# Nanobody substitutions against an acyl carrier protein

The target was an acyl carrier protein from Actinomycetes.

Target sequence: MPEGMSAAQFADYLTRSVGRAGTALDQDLPLGEQLDVDSSRLMELSIALELELGMDLPDDVDLRALSPAALYHDYRAGD

Starting nanobody, numbered sequentially along its chain: DVQLQASGGGSVQAGGSLRLSCVASQNLSNFLLHGWYRQVPGSQRERVALIHEEKTRYAGSVEGRFTISRDNAKNSIYLQMNNLKPEDSAVYYCRARGFNSYWGQGTQVTVSS

Structure prediction before any mutation:
Amino acid sequence: MPEGMSAAQFADYLTRSVGRAGTALDQDLPLGEQLDVDSSRLMELSIALELELGMDLPDDVDLRALSPAALYHDYRAGD
Amino acid sequence: DVQLQASGGGSVQAGGSLRLSCVASQNLSNFLLHGWYRQVPGSQRERVALIHEEKTRYAGSVEGRFTISRDNAKNSIYLQMNNLKPEDSAVYYCRARGFNSYWGQGTQVTVSS
Repeated sequence: MPEGMSAAQFADYLTRSVGRAGTALDQDLPLGEQLDVDSSRLMELSIALELELGMDLPDDVDLRALSPAALYHDYRAGD
Repeated sequence: DVQLQASGGGSVQAGGSLRLSCVASQNLSNFLLHGWYRQVPGSQRERVALIHEEKTRYAGSVEGRFTISRDNAKNSIYLQMNNLKPEDSAVYYCRARGFNSYWGQGTQVTVSS
């Protein structure tokens, strides 16, 4: 595999993917607690995570309920 | 409810080609992500190819040999498989994802040496 993203780069990817570039994320707080984005932007994020990063997301995943740290763990496990 | 019908599998000698088709019961524009996956008995299902709009992603083992495409007029997603190898033998499943994911029933591909 090419060199993977750091936790900071991954968090930046998350915020850029939903149009919130530059937002500082608490790594342990659910995305829904700290990002004010609608469900269609979160859907596009889930598509990007699968398509661009190759992540395996459950069909019923609720990104609002996941923290950046939890998502990064899943990213590193599949990377 | 959305139904996906996969077809086009079969037996072929190594080096051969097959084209898989997946017909959806609804307009493909109702979904965002389409893909082909494969599974060998006893193993986890493997992502083979994904398509969203014009962007694609392929498993490294098939890149350069397989091409995913979609035809909205025919409500169909295709997988063109060239230069097939015995390790490509599997049941191939198509997927359509929006807010929910829907899966086809699978089509068997068998590649003999």

All structures and binding effects here were predicted by a model, and experiments might show something different.

Round 1. The substitution H52Q replaced a histidine in the binder's CDR2 that lay against target Ile47. Computed binding went up, and Gln52 was carried forward. The glutamine rested on target Leu51, while binder Phe99 gained contacts with target Ser39 and Ser40. A more flexible side chain may have let the binder settle better along the target helix.

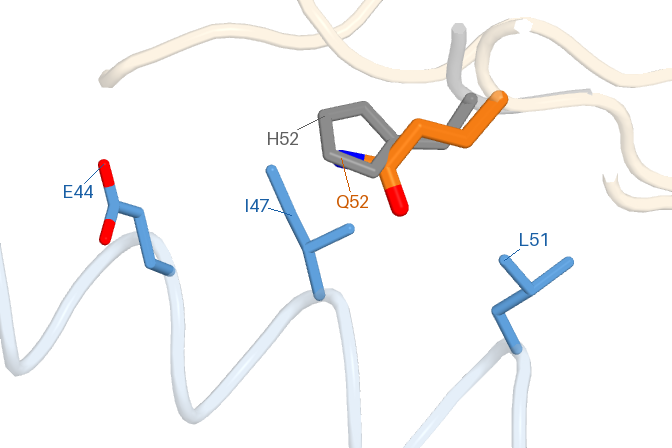
H52Q near target Glu44, Ile47 and Leu51, with the old side chain gray, the new one orange and target residues blue. Only one of the repeated predictions is pictured each time, with dashes for its possible hydrogen bonds; the description keeps to bonds found in a majority of the models.

Round 2. R57H changed a CDR2 arginine that hydrogen-bonded to the backbone of target Leu51 and Glu52 and touched Leu51 and Gly54. It was predicted to be strongly deleterious. His57 held only Leu51, and binder Arg47 and Phe99 also lost contacts. Histidine probably lacked the reach to span the helix end.

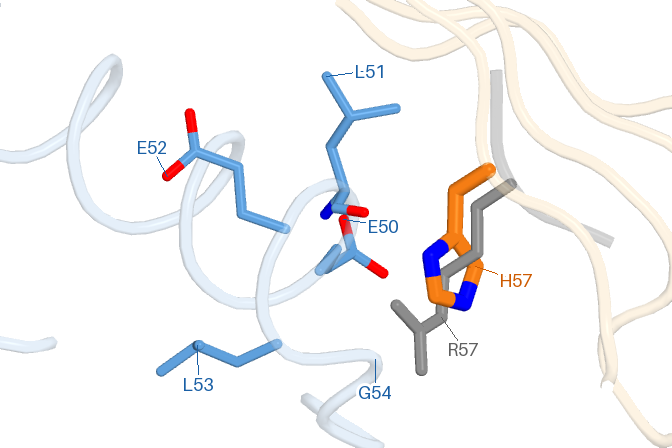
R57H beside target Leu51, Glu52 and Gly54.

Round 3. L32V, R95Q and R97Y came together. Binder Leu32 had touched target Met43 and Ile47, Arg95 had formed salt bridges with target Glu50 and Asp59, and Arg97 had engaged target Ser46, Ile47 and Glu50. Computed binding fell sharply. The model could not place the variant reliably, plausibly because positive charges facing Glu50 were gone, though no substitution was isolated.

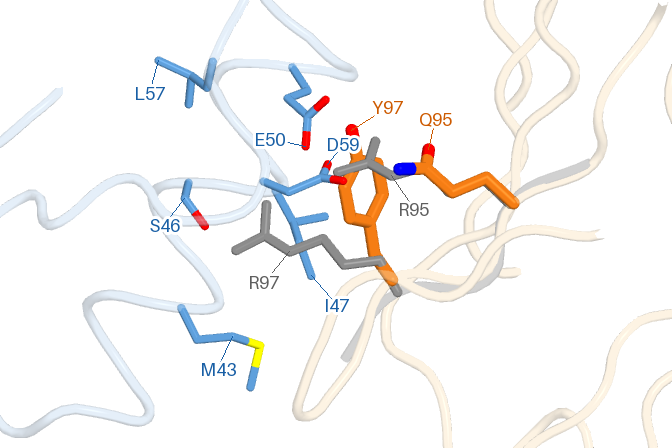
R97Y and R95Q overlaid on the earlier design's pose, near target Ser46, Ile47, Glu50 and Asp59.

Round 4. K55R exchanged a CDR2 lysine that leaned on target Leu51 and paired with Glu52. By the model, the variant was less likely to bind. Arg55 preserved both interactions and added packing against Glu52, so the contacts did not explain the decline.

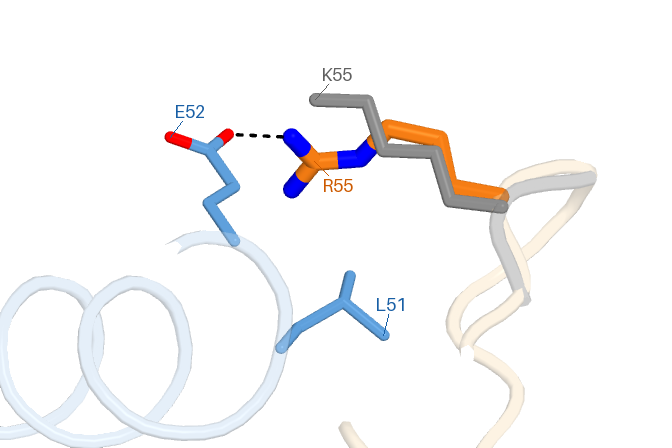
K55R with target Leu51 and Glu52.

Round 5. A59G removed a CDR2 methyl group at a position that only grazed target Asp79. The substitution was predicted to be neutral and was not kept. Gly59 was equally peripheral, suggesting that the methyl contributed little.

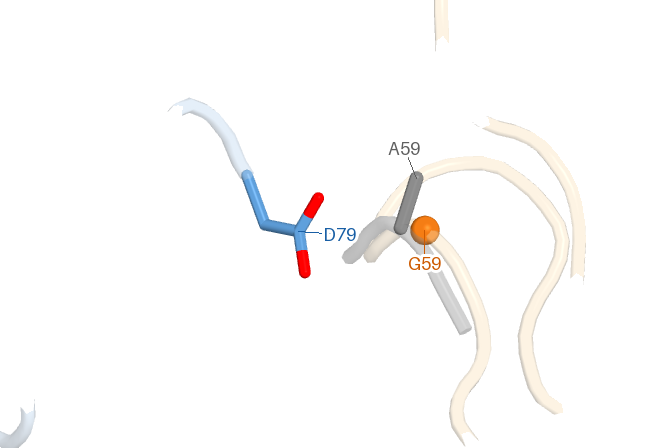
A59G near target Asp79.

Round 6. L33E, L50W and F99Y altered the binder's hydrophobic contacts: Leu33 with target Ile47, Glu50 and Leu51, Leu50 with target Glu50 and Leu51, and Phe99 with target Ser39, Ser40 and Met43. The model rated this variant far less likely to bind and gave no dependable complex. A carboxylate beside target Glu50 was one plausible cause, inseparable here from the added bulk elsewhere.

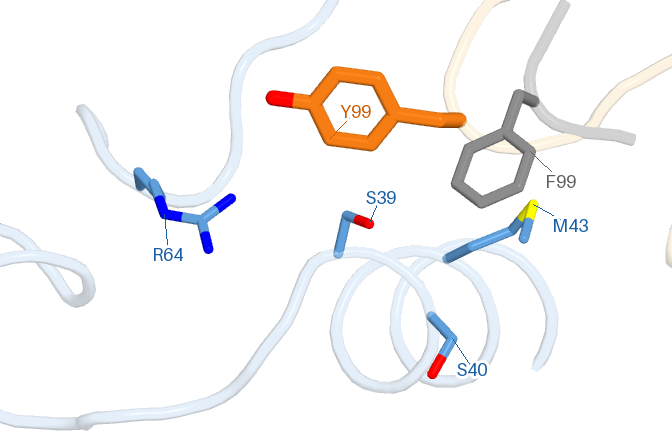
F99Y with target Ser39, Ser40 and Met43.

Round 7. T56N replaced a CDR2 threonine in marginal contact with target Leu51. Computed binding went down. Asn56 remained marginal, but binder Phe99 left target Ser39 and Ser40, and binder Ser101 stopped packing against target Asp59. The effect may have been indirect, through the shape of the loop.

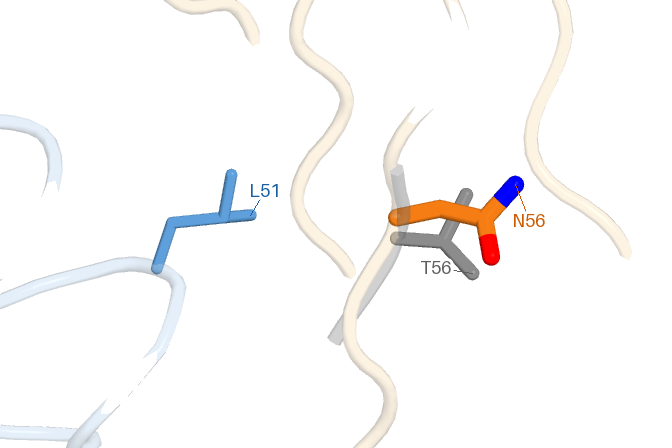
T56N beside target Leu51.

Round 8. S29D, Q52Y and E53K were combined; of these binder positions, only Gln52 had a lasting contact, with target Leu51. The set was predicted to be deleterious. Tyr52 hydrogen-bonded to target Glu44 and lay against Glu44 and Ile47, binder Tyr37 gained a hydrogen bond to target Glu50, and Asp29 and Lys53 found no steady partner. Binder Phe99 and Ser101 lost the same packing as in round 7, which perhaps outweighed the new bonds.

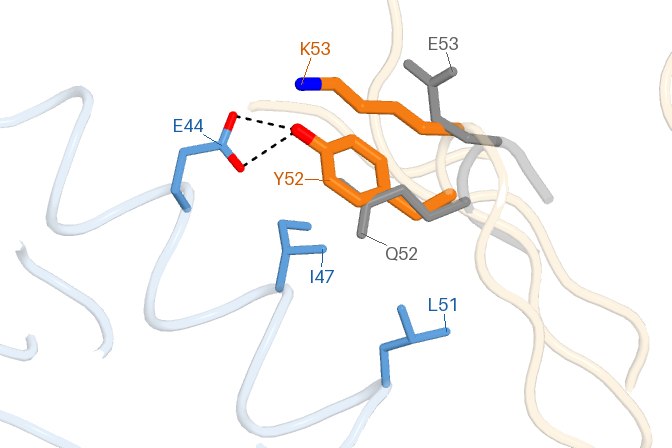
Q52Y and E53K with target Glu44, Ile47 and Leu51.

Round 9. L50W, R57K and R95T changed binder residues that had respectively covered target Glu50 and Leu51, bonded to the backbone at the helix end, and paired with target Glu50 and Asp59. Computed binding dropped steeply, leaving no trustworthy arrangement to inspect. Crowding by tryptophan and the loss of arginine interactions could each have contributed.

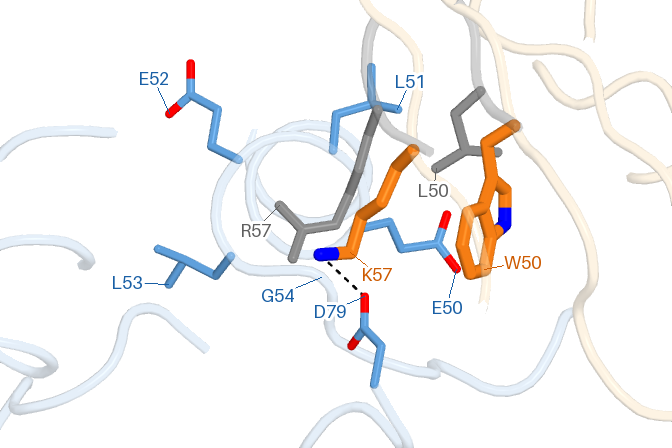
R57K and L50W near target Glu50, Leu51, Glu52 and Gly54.

Round 10. R57A truncated the binder arginine that reached target Leu51, Glu52 and Gly54. Binding became less likely, by the model. Ala57 still touched Leu51 but made no backbone hydrogen bonds, and binder Phe99 lost target Ser39 and Ser40. This again suggested that arginine's reach mattered, although the contacts did not clearly show why alanine cost less than histidine.

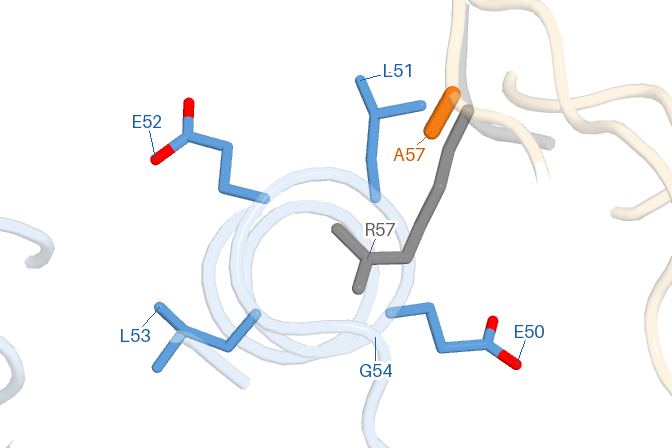
R57A with target Leu51, Glu52 and Gly54.

Round 11. R97M replaced the CDR3 arginine that hydrogen-bonded to target Ser46, lay along Ile47 and formed a salt bridge with Glu50. The prediction was strongly deleterious, and the binder's position became uncertain. Methionine offered a long chain without charge or hydrogen-bond donors, so arginine's charged tip was probably the important part.

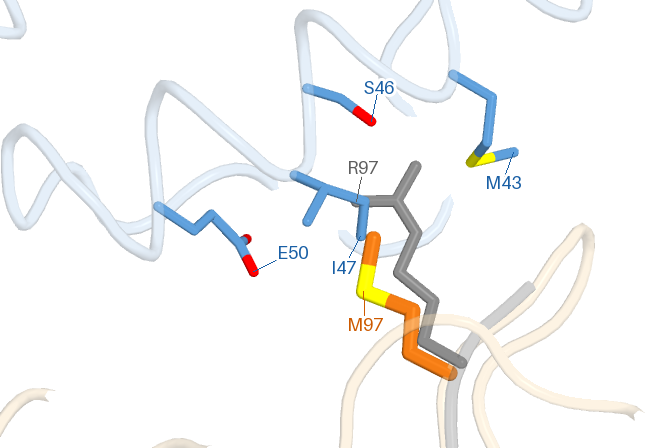
R97M beside target Ser46, Ile47 and Glu50.

Round 12. L33R put arginine in place of the CDR1 leucine seated against target Ile47, Glu50 and Leu51. Computed binding went far down. No reliable complex emerged; despite the nearby acid, this spot probably needed a compact nonpolar side chain.

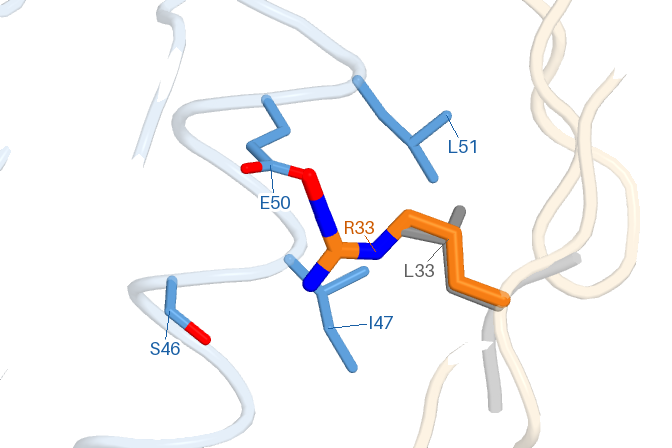
L33R among target Ile47, Glu50 and Leu51.

Round 13. L32F, L33P and G98S changed the CDR1 leucines that together covered target Met43, Ile47, Glu50 and Leu51, and a CDR3 glycine that brushed Met43. Together they were predicted to be deleterious. Phe32 kept only Met43, Pro33 had no stable contact and Ser98 stayed peripheral. Binder His34 and Gln52 picked up target Ile47, with Gln52 also leaving Leu51 and bonding to the Glu44 backbone, while binder Arg47 lost its salt bridge to target Asp56. The rearrangement apparently did not make up for the lost leucine packing.

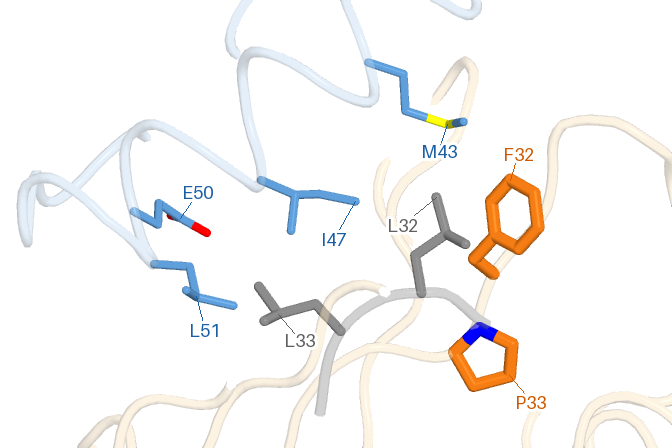
L32F and L33P with target Met43, Ile47, Glu50 and Leu51.

Round 14. K55V, G98P and F99M were made together. Binder Lys55 had engaged target Leu51 and Glu52, Gly98 had skimmed target Met43, and Phe99 had covered target Ser39, Ser40 and Met43. The variant was much less likely to bind, by the model, and could not be positioned with confidence. A lost salt bridge, a stiffened CDR3 and a missing aromatic ring were all possible causes.

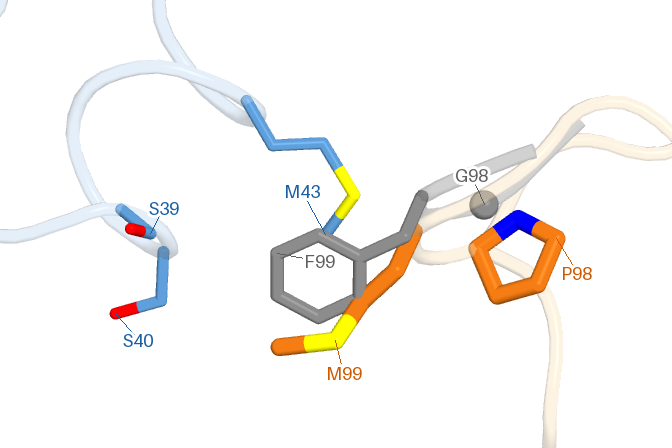
F99M and G98P near target Ser39, Ser40 and Met43.

Round 15. E53D, R97K and S101V were combined. Binder Glu53 had lacked a steady partner, Arg97 had held target Ser46, Ile47 and Glu50, and Ser101 had touched and hydrogen-bonded to target Asp59. Computed binding rose, making this the best design so far, and all three were carried forward. Lys97 kept the Glu50 salt bridge and lay along Ser46, Ile47 and Glu50, Val101 rested on Asp59, and Asp53 stayed unengaged. The old side chains' hydrogen bonds disappeared, as did the contacts of binder Leu32. Retained charge with closer packing may have helped, but no single substitution could be credited.

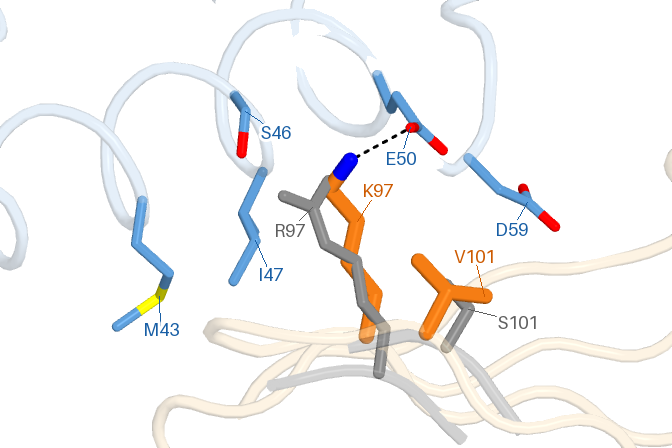
R97K and S101V with target Ser46, Ile47, Glu50 and Asp59.

Round 16. G98S, now alone, replaced the binder glycine at the edge of target Met43. Computed binding was essentially unchanged from the best design so far, and glycine stayed. Ser98 hardly engaged Met43, binder Leu32 regained target Met43 and Ile47, and binder Lys97 traded some packing for a hydrogen bond to target Ser46. These shifts may have balanced out.

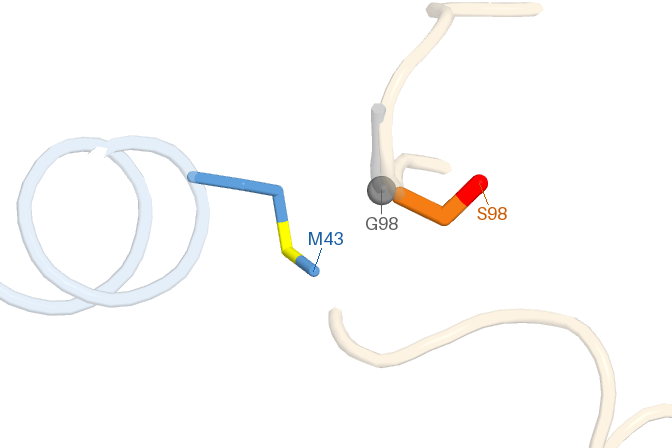
G98S beside target Met43.

Round 17. L50I, R95L and G98M altered the binder's leucine on target Leu51, its arginine paired with target Glu50 and Asp59, and its glycine near target Met43. The combination was predicted to be severely deleterious, with no credible binding geometry. Losing the salt bridges was a likely contributor, though Arg95 was never changed alone.

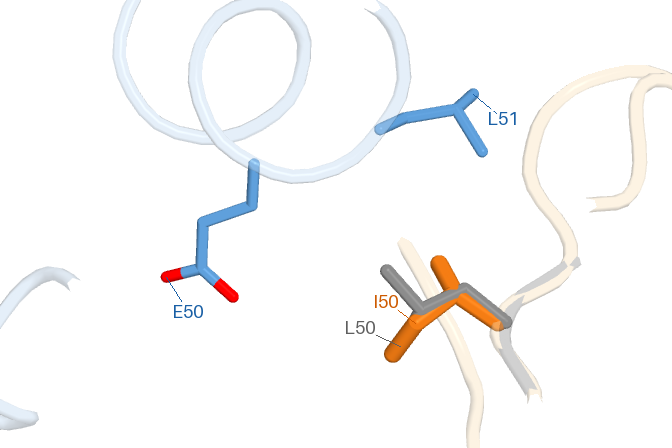
L50I overlaid on the earlier design's pose, with target Glu50 and Leu51.

The best design overall came from round 15 and carried H52Q, E53D, R97K and S101V. Its interface was modelled with confidence, and its computed binding was far above that of the starting nanobody.

Final sequence: DVQLQASGGGSVQAGGSLRLSCVASQNLSNFLLHGWYRQVPGSQRERVALIQDEKTRYAGSVEGRFTISRDNAKNSIYLQMNNLKPEDSAVYYCRAKGFNVYWGQGTQVTVSS

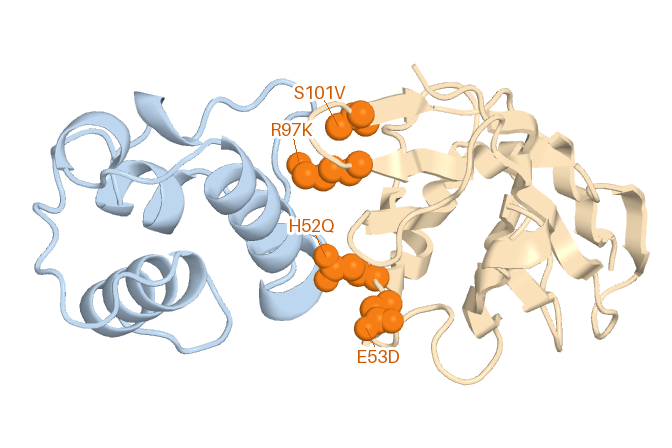
The whole final complex, with the target pale blue, the binder pale orange and side chains that differ from the start as orange spheres.

The predictions favored a binder that covered the target helix from Met43 to Leu51 with nonpolar side chains and met the surrounding acids with positive charges. Binder Leu33, Leu50 and Phe99 supplied the cover, with the most direct evidence for leucine at 33. Binder position 97 appeared to need a cation facing target Glu50, either lysine or arginine. Arginine was preferred at binder position 57, bonding to the backbone at the helix end, as were lysine at 55 and glutamine at 52. In the final model, binder Arg95 paired with target Glu50 and Asp59, binder Val101 and Trp103 also met Asp59, and binder Arg47 held the target backbone at Gly54 and Met55 while joining Arg57 in pairing with target Asp79.

The predictions disfavored charge at binder position 33, a shorter side chain at 57 and loss of charge at 97. Every combination that removed Arg95 also fared very poorly. Even mild CDR2 substitutions such as K55R and T56N lowered computed binding, and extra contacts alone were no sign of a predicted gain.